The target was a MarR-type helix-turn-helix protein from Streptomyces, possibly one domain of a longer chain. The site was mostly helical, combining a nonpolar patch and several arginines with a short stretch of loop.

Target sequence: MTRTAESGEAEAFSRAAVAVFRLNGRFTAAVDRMAPALGLSAARWQVLSTVAEEPLSVSEVARRVGTTRQSVQRIADLLVRQGLAVYLDNPAHRRAKLLAATERGAAAKREIDCRLAEAERHLCESLGGEEEVRRTAEIIRGLSGALASAGSGDSP

Starting design, a 74-residue minibinder: SNEPFDEFIIMNAEFIKWMLYKYKGFSKEELAAMDDDALIKYMKKQIKEFSGDDDDDDDDDLYDKFFKFMDHLA

Co-folded model of the target and the binder:
Amino acid sequence: MTRTAESGEAEAFSRAAVAVFRLNGRFTAAVDRMAPALGLSAARWQVLSTVAEEPLSVSEVARRVGTTRQSVQRIADLLVRQGLAVYLDNPAHRRAKLLAATERGAAAKREIDCRLAEAERHLCESLGGEEEVRRTAEIIRGLSGALASAGSGDSP
Amino acid sequence: SNEPFDEFIIMNAEFIKWMLYKYKGFSKEELAAMDDDALIKYMKKQIKEFSGDDDDDDDDDLYDKFFKFMDHLA
């Protein structure tokens, strides 16, 4: 039986991508345990985080998050309905609106950030310190970049 | 419906569809026809069927069932 035998780099890459997605799911679940009390979800927090430093179009948020424009549009509309984000006119583009956090949205996002920072400090200590976590993040970033480069027709 | 979990599905739709293509035999044409609502419905049905008669009211339950389903797929 060769279930654990690797036939090539493509199989190892796929397993790593699945493992990273599972890790993303665990993080997302952790945020979703605290976020509803603040009127948020992990998805809404992610979108707010992406526009935290500057307003961005829905298309640009989608590109940065790694999902479809339609999916981000749905989350953005929810945030706007809640008063946690607003659409701004984009003078550079006739039809493209920019999504920006309101003061309420920024405050809600900061509260989640604070709670995550507490948990992150504990987790970093458990994993052998900040350098170990930083090195892991660089490896994951490299995998993400490799996957984006392969997405034009040669890979899954 | 469980709004935070639904939002997780739609925010990760492309990766979830890639897994369905790779491990469940979906064609690219079939996946392109799945909008966010269709994907949410399909995934919740698969999770429930894989987990049996479990209660689906709790976010933690849905995430745990999803991870077990993901382990089964890959």

All structures and outcomes here reflect a prediction model's view of the interface, and none was measured in a lab.

Initially, the binder's helix 1 ran across the site, from target R44 past F21 to S14. Helix 3 reached target S71 and R74, while helix 4 lay along target F21 to R33. Each variant added a set of swaps to the running best and was compared with it.

## Variant 1

P4K/D64E/A74V was expected to be a weaker binder than the start. K4 kept the proline's contacts with target D32 and S41 and added a backbone hydrogen bond to D32. E64 gained a salt bridge to target R26, and V74 settled against target V18. These apparent gains did not explain the outcome, though losing proline's rigidity may have mattered.

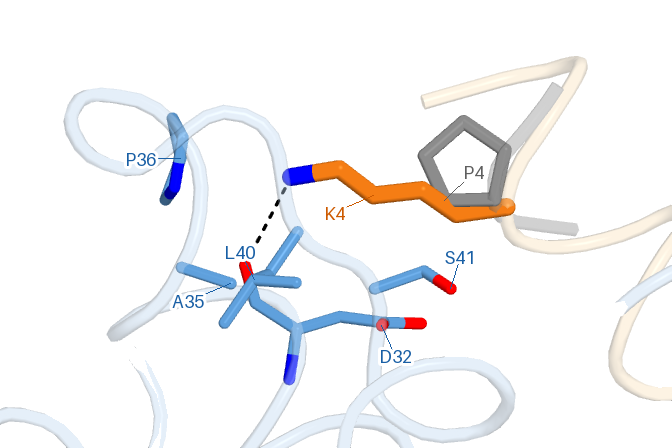
P4K near target D32 and S41, with the old side chain gray, the new one orange and target residues blue. In every panel, a dashed line is a polar contact in that particular model; a bond that most other predictions lack is treated as absent in the text.

## Variant 2

With E3L/E7K/D36S, the design was expected to bind far more weakly, and it could not be placed reliably on the target. Binder E3 and E7 had both formed salt bridges with target R44, and D36 had hydrogen-bonded to target S71. Removing both acids and putting a lysine near the arginine plausibly turned attraction into repulsion.

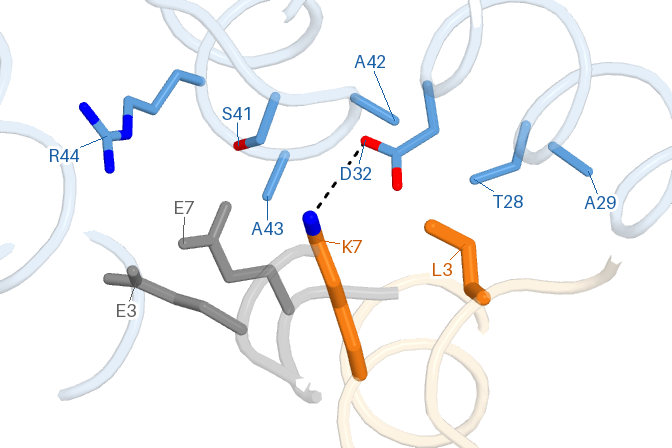
E7K and E3L near target S41 and R44.

## Variant 3

W18Y/D36P/Y63L was also expected to be a much weaker binder. Y18 lost the tryptophan's packing against target S14 and V18, and P36 touched target Q70 instead of hydrogen-bonding to S71. Binder Y63 had covered target T28 and A29 and hydrogen-bonded to D32; leucine, shorter and lacking a hydroxyl, met only G25. Any of these losses could have contributed.

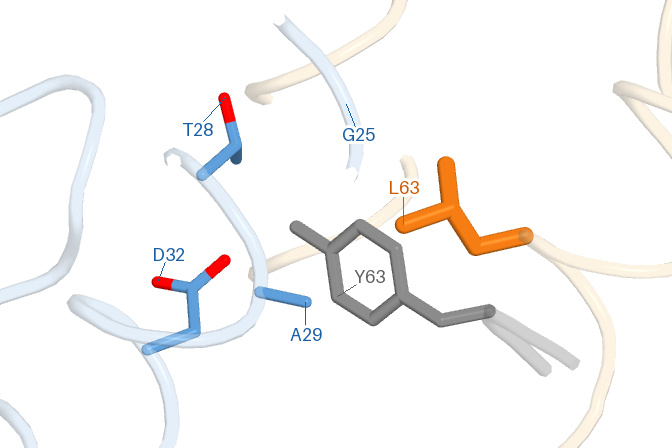
Y63L beside target G25, T28, A29 and D32.

## Variant 4

The prediction for E3R/F8L/F67G was far weaker binding. R3 gave up the salt bridge to target R44. Of the target residues under binder F8 (F21, G25 and T28), leucine retained only T28. G67 merely grazed target R22, and glycine may also have loosened helix 4.

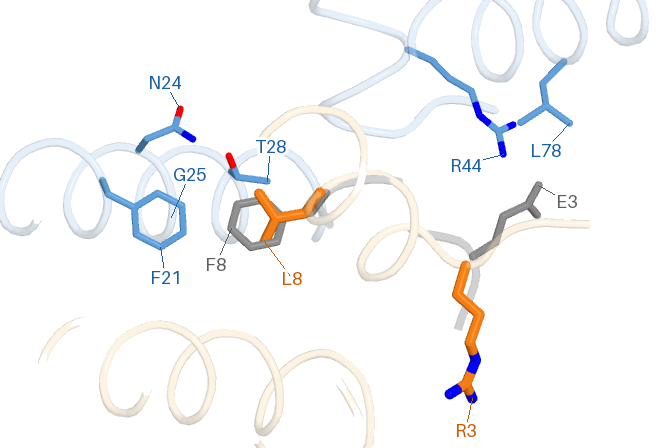
F8L and E3R with target F21, G25, T28 and R44.

## Variant 5

D64E/F66T/A74V was expected to be a stronger binder and became the running best. E64, one methylene longer than aspartate, reached target R26 for a salt bridge. V74 rested on target S14 and R15, T66 kept the contact with target F21, and binder Y23 gained a hydrogen bond to S14. Variant 1 shared two of these swaps, suggesting that P4K had hurt, F66T had helped, or both.

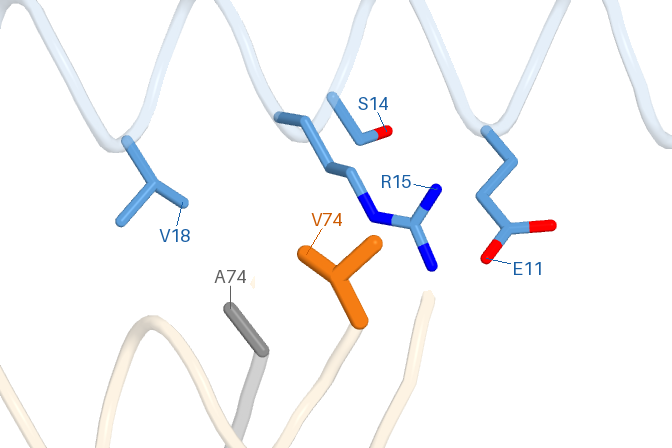
A74V among target E11, S14, R15 and V18.

## Variant 6

E7D/F8I/Y23N left the design expected to bind much more weakly, with no dependable placement. Binder E7 had hydrogen-bonded to target S41, paired with R44 and lain against I75. Aspartate kept the charge but perhaps lacked the reach. The other swaps removed the rings that had met target F21 and S14, so the cause remained open.

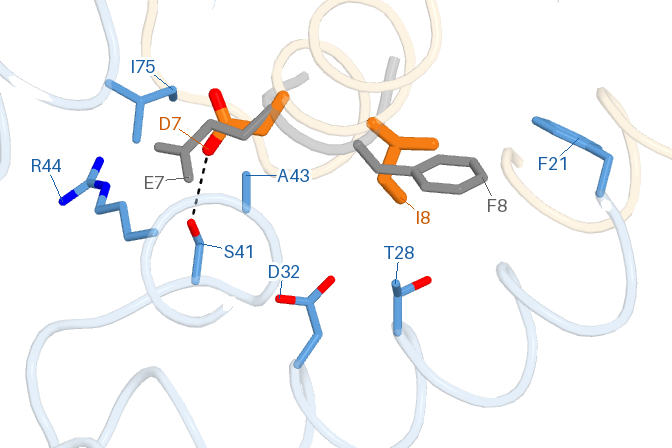
E7D and F8I near target F21, T28, S41 and R44.

## Variant 7

A far weaker binder was expected from E14L/D36A/M70S. L14 still lay on target T67 and T68, and S70 still met target F21, but A36 hardly reached target Q70. The whole binder shifted, and its M19 and F67 left target V18 and F21, respectively. Shrinking two side chains may have removed support for the original placement.

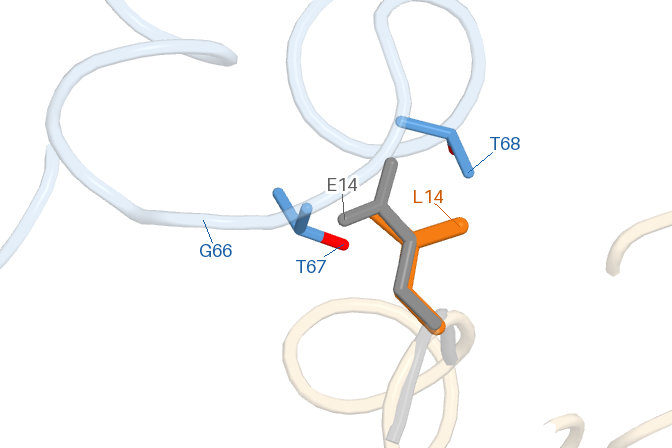
E14L against target G66, T67 and T68.

## Variant 8

M11Q/E64D/D71E was expected to be a weaker binder. D64 and E71 preserved the salt bridges to target R26 and R22. Q11 stayed on target A43, trading a backbone hydrogen bond with T67 for a hydrogen bond with Q46. A polar amide may have suited this partly nonpolar recess less well than methionine, but the contacts offered no clear cause.

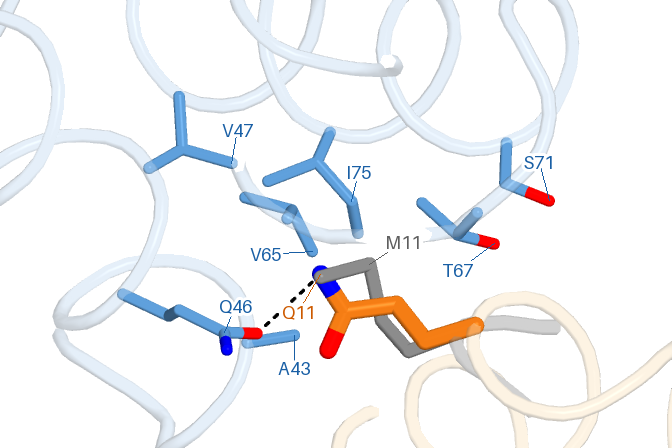
M11Q among target A43, Q46, V47 and T67.

## Variant 9

For Y63D/F67Y/V74T, expected binding was far weaker. D63 gained a salt bridge to target R26 but lost the tyrosine's hydrogen bond to D32. Y67 touched only target R22, where phenylalanine had also covered F21, G25 and R26. T74 moved from target S14 and R15 to V18. The new charge pair apparently could not offset the lost packing.

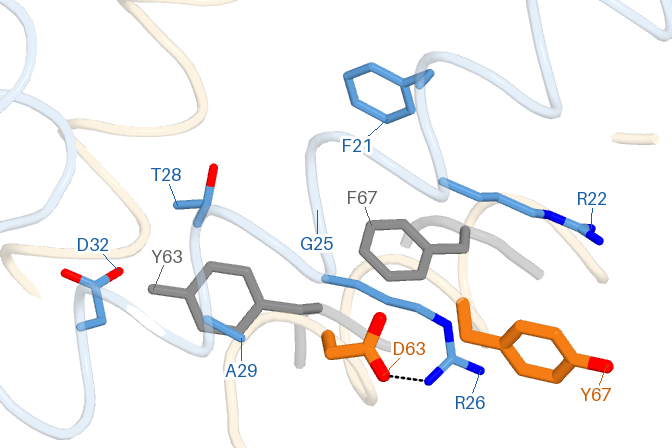
Y63D and F67Y along target F21, R22, R26 and D32.

## Variant 10

F8N/D37N/F67P was expected to be a much weaker binder. N8 hydrogen-bonded to target D32 but abandoned the surface around F21. N37 reduced a salt bridge with target R74 to a hydrogen bond. P67 lost target F21 and R26 and, lacking a backbone NH, probably strained helix 4.

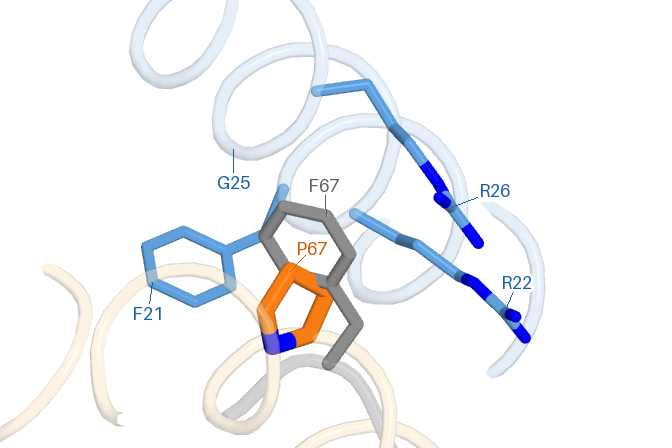
F67P facing target F21, R22, G25 and R26.

## Variant 11

E14Y/F67A/K68D was expected to bind more strongly, and all three swaps were carried forward. Y14 added target G66 to the loop contacts at T67 and T68. D68 formed a salt bridge with target R22, where lysine had made no lasting contact. A67 still touched target F21 and R22, showing that a ring was dispensable there. Better charge matching and loop coverage were plausible reasons, although no swap was tested alone.

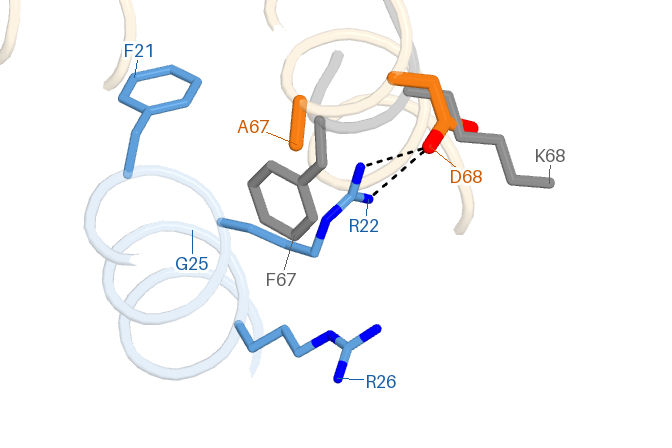
F67A and K68D beside target F21 and R22.

## Variant 12

E7M/F15I/A67D was expected to be a far weaker binder, and no trustworthy complex emerged. Methionine could not replace E7's salt bridge to target R44. Isoleucine removed the ring that had spanned target A17, V18 and F21, while D67 put a charge where alanine had touched F21. Each was a plausible liability.

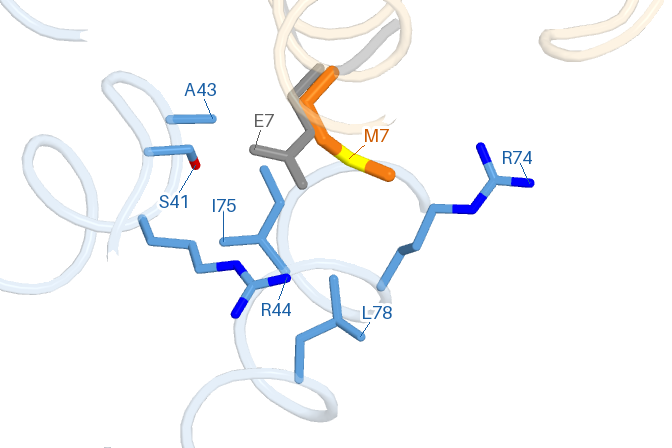
E7M near target S41, R44 and I75.

## Variant 13

Weaker binding was expected for F15V/I16V/D71E. V15 kept target F21 but lost A17 and V18, and binder M19 also left V18. V16 made firmer contact with F21, while E71 paired with target R22 instead of R15. Thinner coverage of the nonpolar patch seemed the likeliest cost.

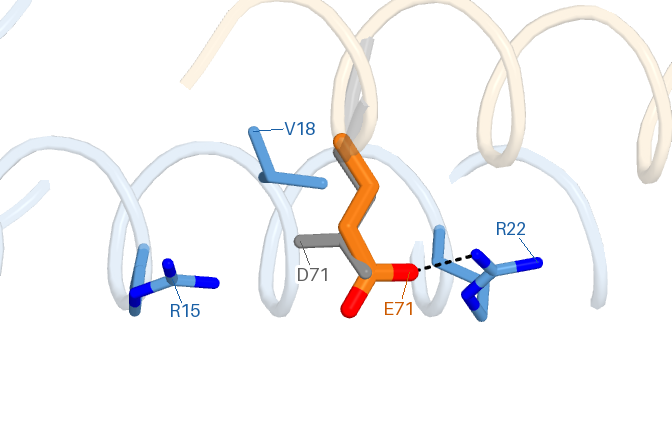
D71E among target R15, V18 and R22.

## Variant 14

P4L/F8Q/D37S was likewise expected to be a weaker binder. L4 retained the contacts with target D32 and S41. However, Q8 only brushed target F21 and G25, and S37 lost the salt bridge to target R74. Those two losses offered the readiest explanation.

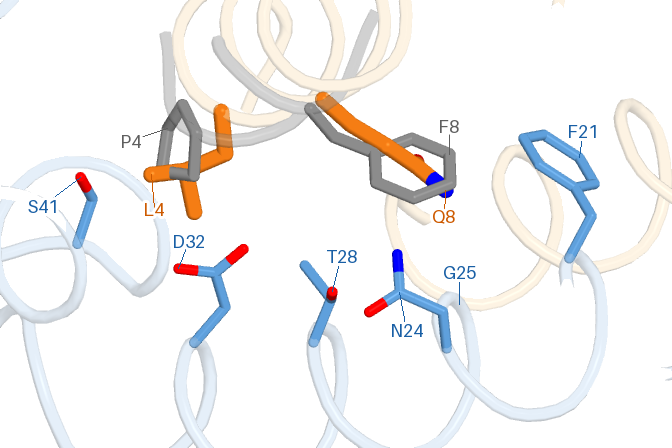
F8Q and P4L near target F21, G25, D32 and S41.

## Variant 15

E3R/E7K/A67G gave a design expected to bind far more weakly. Both salt bridges to target R44 disappeared, K7 scarcely touched target A43, and binder I10 lost target S71. G67 made a backbone hydrogen bond to target R22 but left F21. As in variant 2, positive charge near R44 was a likely problem.

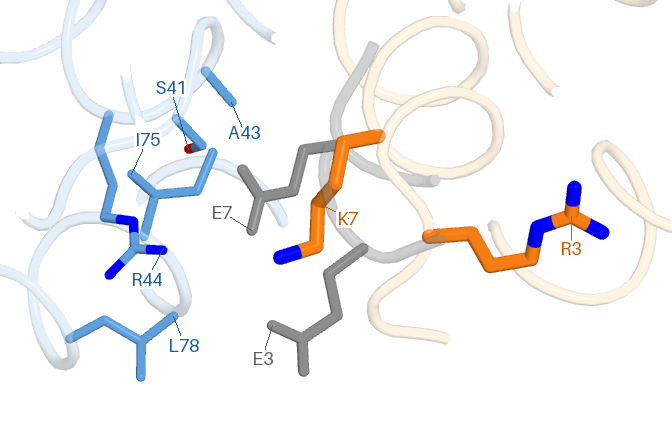
E7K and E3R near target S41, A43 and R44.

## Variant 16

K22R/D37E/V74I was expected to bind about as well as the running best, which stayed in place. E37 kept the salt bridge to target R74, and I74 matched valine's contacts with target E11, S14 and R15. The binder's new R22 lost a hydrogen bond to target S14, with no evident net cost.

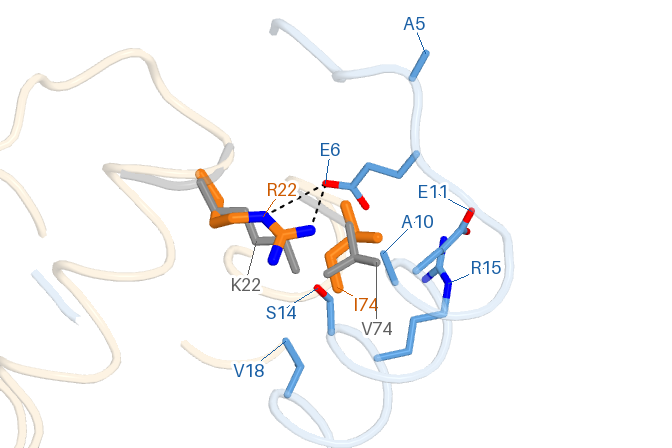
V74I and K22R near target E11, S14 and R15.

## The final design

Variant 11 was the overall best, carrying E14Y/D64E/F66T/F67A/K68D/A74V relative to the start. It was expected to be a far stronger binder than the starting design, and its interface was predicted with confidence.

Final sequence: SNEPFDEFIIMNAYFIKWMLYKYKGFSKEELAAMDDDALIKYMKKQIKEFSGDDDDDDDDDLYEKTADFMDHLV

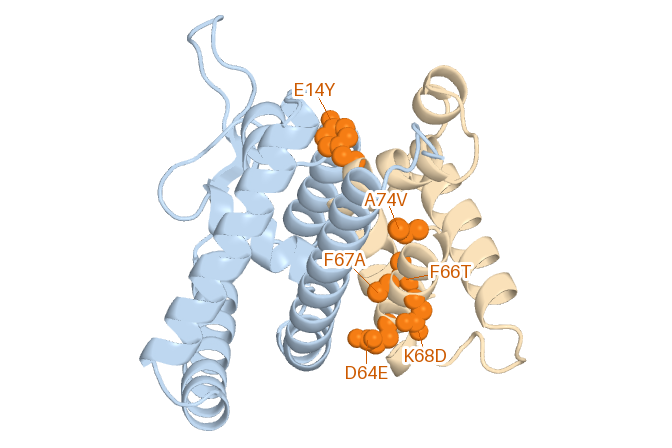
The final complex, with the target pale blue, the binder pale orange and the changed side chains as orange spheres.

## What the target wanted

The predictions favored acidic side chains facing the target's arginines: binder E3 and E7 at R44, D37 or E37 at R74, E64 at R26, D68 at R22 and D71 at R15. Every variant that replaced E7, even with aspartate, was expected to bind far more weakly.

They also favored binder F8 and F15 over the patch around target F21, M11 by target A43 and V65, and Y63 across target T28 to D32. Near the edges, the best design had binder Y14 on the target's G66 to T68 loop, D36 at target S71, and valine at binder position 74, where isoleucine also appeared acceptable. At binder position 67, small, helix-friendly alanine sufficed.

The choices to avoid were positive charges near target R44, smaller or polar replacements for binder F8, F15 and Y63, and glycine, proline, aspartate or tyrosine at binder position 67. Because swaps always came in groups, these preferences remained inferences, firmest where several variants agreed.